User: The target is an SCP2 sterol-binding domain-containing protein from Chloroflexota.

Target sequence: MPIPDTAKEIIEAMPRAFQPEKAQGLRATYQLELSGEGGGTWVMEIADGRCQVREGRADAPDGTLTMAASDYVALAKGELDVMGAFMSGRIQFQGDLGLAAKLPSLFKR

Starting binder: NKEEIIKRLEEILKEFVEKYKKKAKESEFPLWYRLDMLPAALIFRESVKKAESSDPEEVEKEFRKKLEKIEKNQ

Advisor: All structures and changes in binding described here are predictions, not measurements.

User: What does F29V/L35E/L38A do to the binder?

Advisor: Predicted binding is reduced, so the starting design remains the incumbent. Originally, binder Phe29 rests against target Lys108 and Arg109, while binder Leu35 and Leu38 both meet target Leu75. The variant cannot be placed reliably. Shrinking two hydrophobic side chains and putting a charge beside a leucine could each hurt, but their effects are not separated.

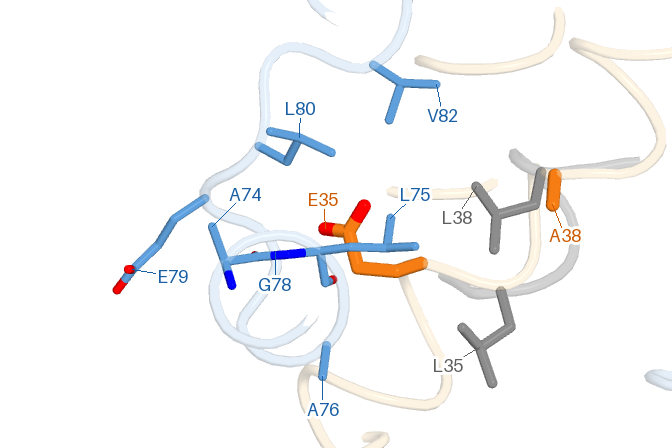
L35E/L38A is overlaid on the earlier pose near target Leu75 and Val82, with old side chains gray, new ones orange and target residues blue. Here and below, any dashes link polar atoms that lie close in one sampled model; the text counts only contacts that most of the models share.

User: What about F29M alone?

Advisor: It is computed to be unfavorable and is dropped. Methionine is hydrophobic but lacks the flat ring that lies against target Lys108 and Arg109. That shape may matter, though the variant's placement is too uncertain to show new contacts.

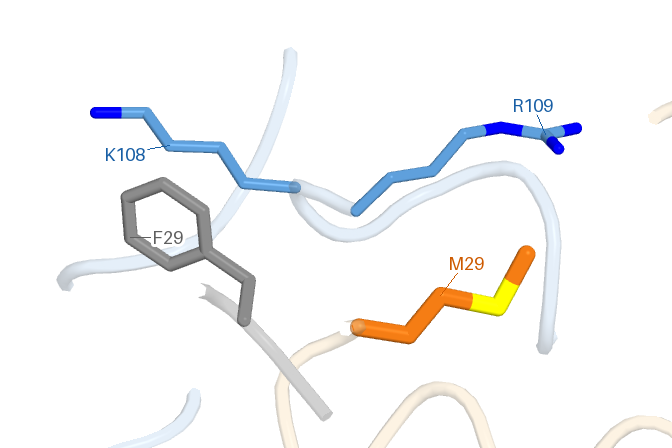
F29M is shown with target Lys108 and Arg109.

User: How does L42I fare?

Advisor: Predicted binding is improved, making this the incumbent. In the binder's second helix, Leu42 touches target Phe93 and Leu97, whereas isoleucine keeps only Phe93. Meanwhile, the first helix gains contacts with target Val82, Phe86 and Met87, and some near the target's C-terminus are lost. Branching closer to the backbone may seat the binder better.

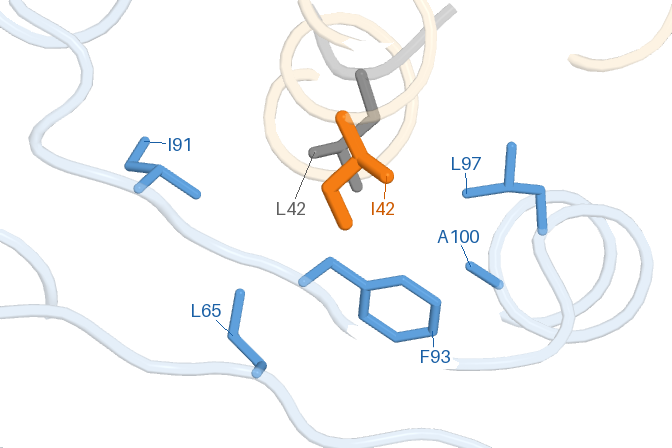
L42I appears among target Ile91, Phe93 and Leu97.

User: And F29Q/R34F/I42M?

Advisor: Predicted binding is greatly reduced, and the incumbent stays. Binder Gln29 only grazes target Arg109, where the ring had rested. Binder Phe34 gives up arginine's hydrogen bond to the target's Ala76 backbone and meets its Leu75, Gly78 and Val82. Binder Met42 reaches target Phe93 and Leu97. Losing the ring at 29 plausibly contributes, but no single edit can be blamed.

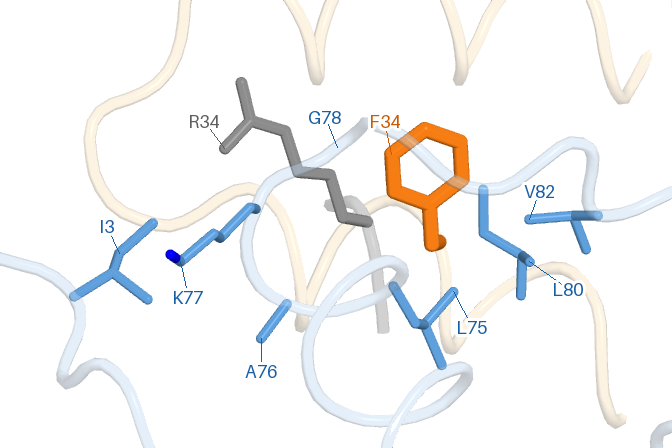
R34F is drawn with target Leu75, Ala76, Gly78 and Val82.

User: What happens with R34M/A40G/R45K?

Advisor: The combination is computed to be favorable and is carried forward. The pose shifts, and binder Met34 trades the hydrogen bond to target Ala76 for a place against Leu75, Gly78 and Val82, a nonpolar target patch. Binder Lys45 lies along target Phe86 and Met87, where arginine had little contact with anything on the target. Binder Gly40 has no stable partner. The credit cannot be divided, and phenylalanine at 34 reaches the same patch in the previous variant, so touching it is not sufficient.

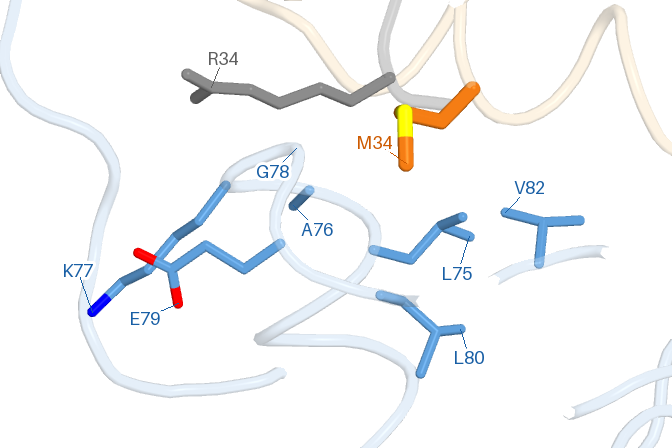
R34M is shown beside target Leu75, Gly78 and Val82.

User: What comes of V17R/D36N?

Advisor: Predicted binding is essentially unchanged, so neither edit is kept. Binder Arg17 loosens valine's contact with target Met83. Binder Asn36 still touches target Pro104, but replaces aspartate's salt bridge to target Arg109 with a hydrogen bond. A neutral partner may suffice there, unless the edits offset each other.

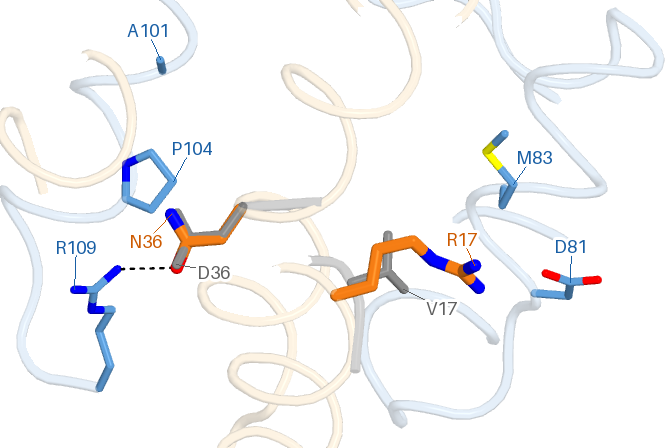
D36N and V17R appear with target Met83, Pro104 and Arg109.

User: How about W32I?

Advisor: This edit is computed to be strongly unfavorable and is discarded. Binder Trp32, early in the second helix, spans target Met14, Leu103, Pro104, Phe107 and Arg109. Isoleucine no longer reaches the first two, suggesting that this hydrophobic site needs the indole's breadth.

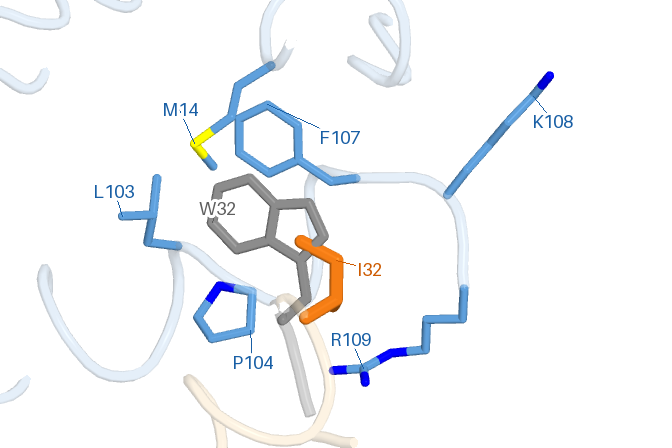
W32I is drawn among target Met14, Leu103, Pro104 and Phe107.

User: What does I42V do?

Advisor: It leaves predicted binding about the same, and binder Ile42 stays. In the current pose, both side chains touch target Phe86, Phe93 and Leu97. Both are beta-branched, so that shape may count for more than isoleucine's extra carbon.

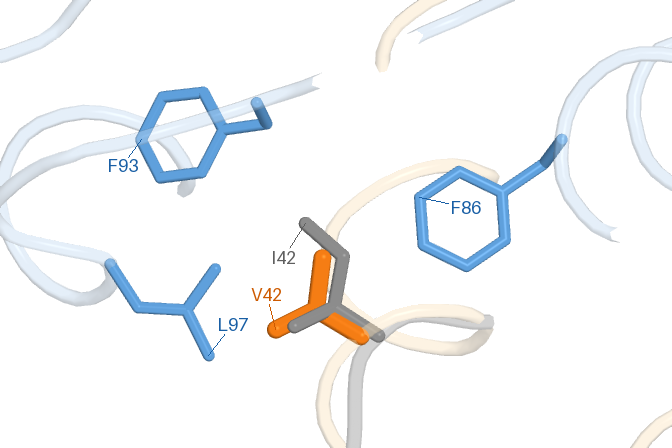
I42V is shown with target Phe86, Phe93 and Leu97.

User: And E26K/A41T?

Advisor: Predicted binding is improved, and the pair joins the incumbent. Binder position 26 has no lasting target contact before or after. Binder Ala41 touches target Met83 and Phe86, while threonine keeps the latter, and binder Phe29 gains target Ile10. Either a closer fit against the target's aromatic ring or the charge reversal could be responsible.

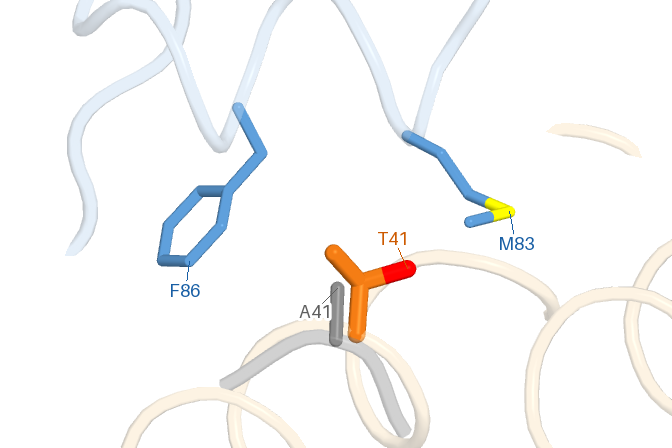
A41T appears beside target Met83 and Phe86.

User: What is the effect of E28V?

Advisor: Predicted binding is sharply reduced, so binder Glu28 is retained. This loop residue only brushes target Met1 and Ile3, yet the valine variant has no dependable placement. Those faint contacts do not explain the loss; perhaps the loop needs a polar residue to keep its shape.

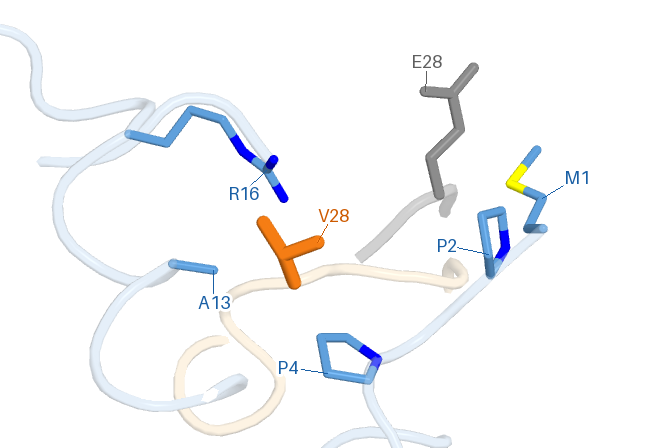
E28V is overlaid on the earlier pose near target Met1, Pro2 and Arg16.

User: What about S27M?

Advisor: It is computed to be highly unfavorable, and the incumbent stands. Binder Ser27, in the same loop, hydrogen-bonds to the backbone of target Arg109. Methionine touches that residue without the bond, and binder Trp32 loses target Leu103 and Pro104. Replacing a small hydroxyl with a long side chain probably unsettles the nearby packing.

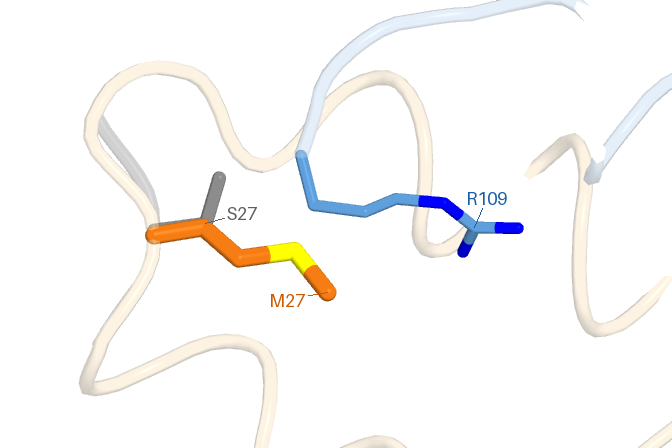
S27M is shown with target Arg109.

User: How does E28L/F29Y/F44T turn out?

Advisor: Predicted binding is greatly reduced, and none of the edits is kept. In the incumbent, binder Phe29 sits against target Ile10 and Met14, binder Phe44 meets target Met87, and binder Glu28 skims the target's N-terminus. The variant's pose is uncertain. It adds hydroxyls at two nonpolar contacts and again makes position 28 hydrophobic, any of which might be costly.

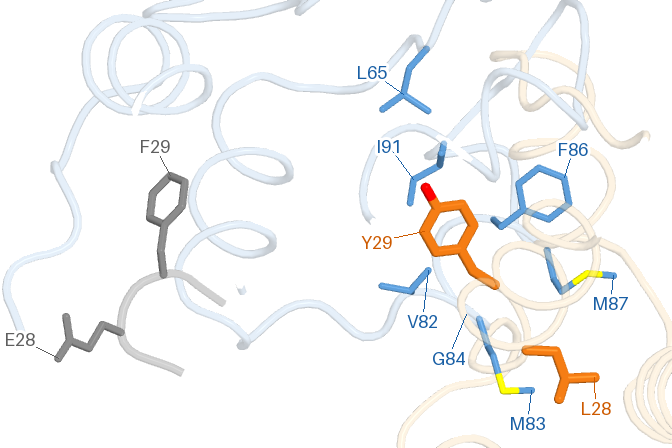
F29Y and E28L are overlaid on the earlier pose, with target Val82, Met83, Phe86 and Met87 drawn.

User: What does K21R do?

Advisor: The edit is computed to be favorable and enters the incumbent. Neither lysine nor arginine at this site in the binder's first helix holds a steady contact with the target, and both are positively charged. The contacts leave this gain unexplained.

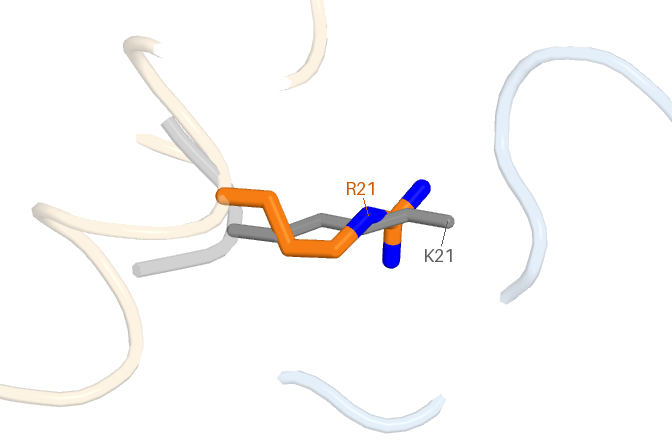
K21R is shown with no target residue close enough to draw.

User: And I43Y?

Advisor: Predicted binding is reduced, so binder Ile43 stays. Both residues touch target Leu97, but the variant loses the contact between binder Lys14 and target Met83. The larger, more polar ring finds no new partner and may suit the leucine less well.

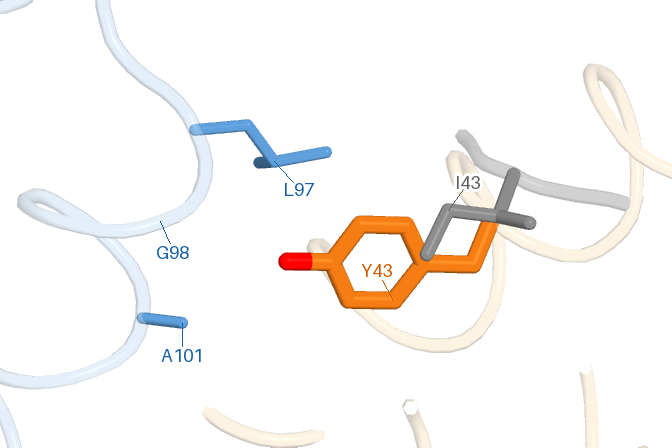
I43Y appears with target Leu97, Gly98 and Ala101.

User: How does T41S compare?

Advisor: It is computed to be unfavorable and is set aside. In the incumbent, binder Thr41 touches both Met83 and Phe86 of the target, while serine keeps only Phe86. Since the hydroxyl remains, threonine's methyl group appears to supply useful packing.

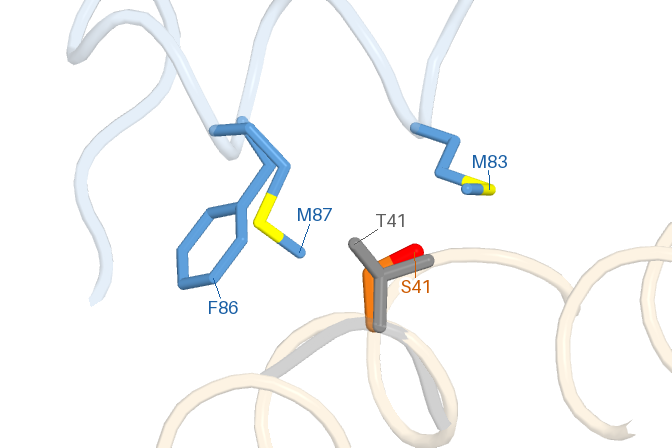
T41S is drawn with target Met83, Phe86 and Met87.

User: What happens with M37I?

Advisor: Predicted binding is reduced, and binder Met37 is retained. Either side chain meets target Val82. Binder Arg21 gains a hydrogen bond to the target's Leu80 backbone, but binder Val17 loses target Met83, and binder Pro30 loses target Ala76 and Gly78. The stiffer, branched isoleucine may shift how the helices sit.

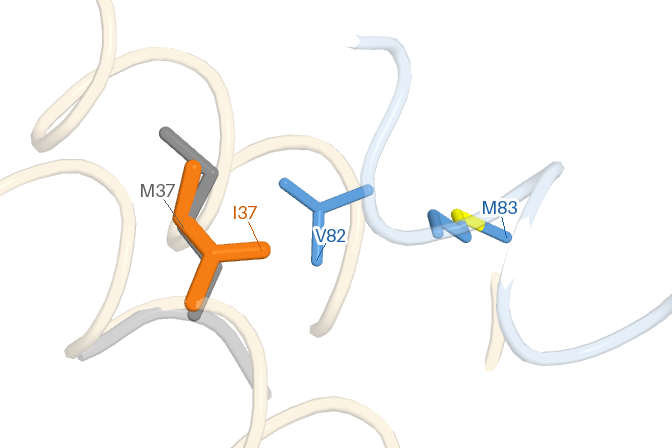
M37I is shown beside target Val82 and Met83.

User: Which design is best overall, and what does this target want from a binder?

Advisor: The best carries K21R/E26K/R34M/A40G/A41T/L42I/R45K. Its predicted binding is greatly improved over the start, and its interface is modelled with confidence.

Final binder: NKEEIIKRLEEILKEFVEKYRKKAKKSEFPLWYMLDMLPGTIIFKESVKKAESSDPEEVEKEFRKKLEKIEKNQ

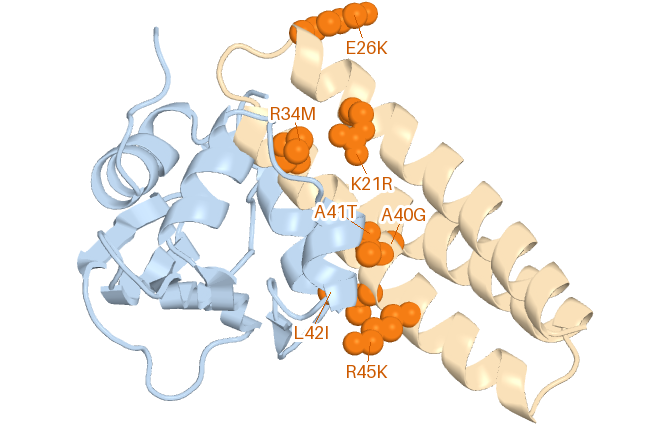
The whole final complex shows the target in pale blue and the binder in pale orange, with side chains that differ from the start as orange spheres.

The predictions favor a largely hydrophobic face on the binder's second helix, supported by the preceding loop. At one end, they favor aromatic bulk: binder Phe29 against target Ile3, Ile10 and Met14, and binder Trp32 across target Met14, Leu103, Pro104 and Phe107. Nearby, target Arg109 takes a backbone hydrogen bond from binder Ser27 and a salt bridge from binder Asp36, though that negative charge may be dispensable.

Farther along the binder, they favor flexible Met37 against target Val82, methyl-bearing Thr41 against target Met83 and Phe86, isoleucine or valine at 42 against target Phe86, Phe93 and Leu97, and aliphatic Ile43 against target Leu97. Binder Met34 and Lys45 also line the interface, but their individual value is untested, and binder Arg21 is favored without an evident contact.

The predictions argue against shrinking binder Trp32 or Thr41, replacing Phe29, putting hydrophobic residues at 27 or 28, or introducing isoleucine at 37 or tyrosine at 43. Even on this nonpolar surface, side-chain shape appears to matter as well as hydrophobicity.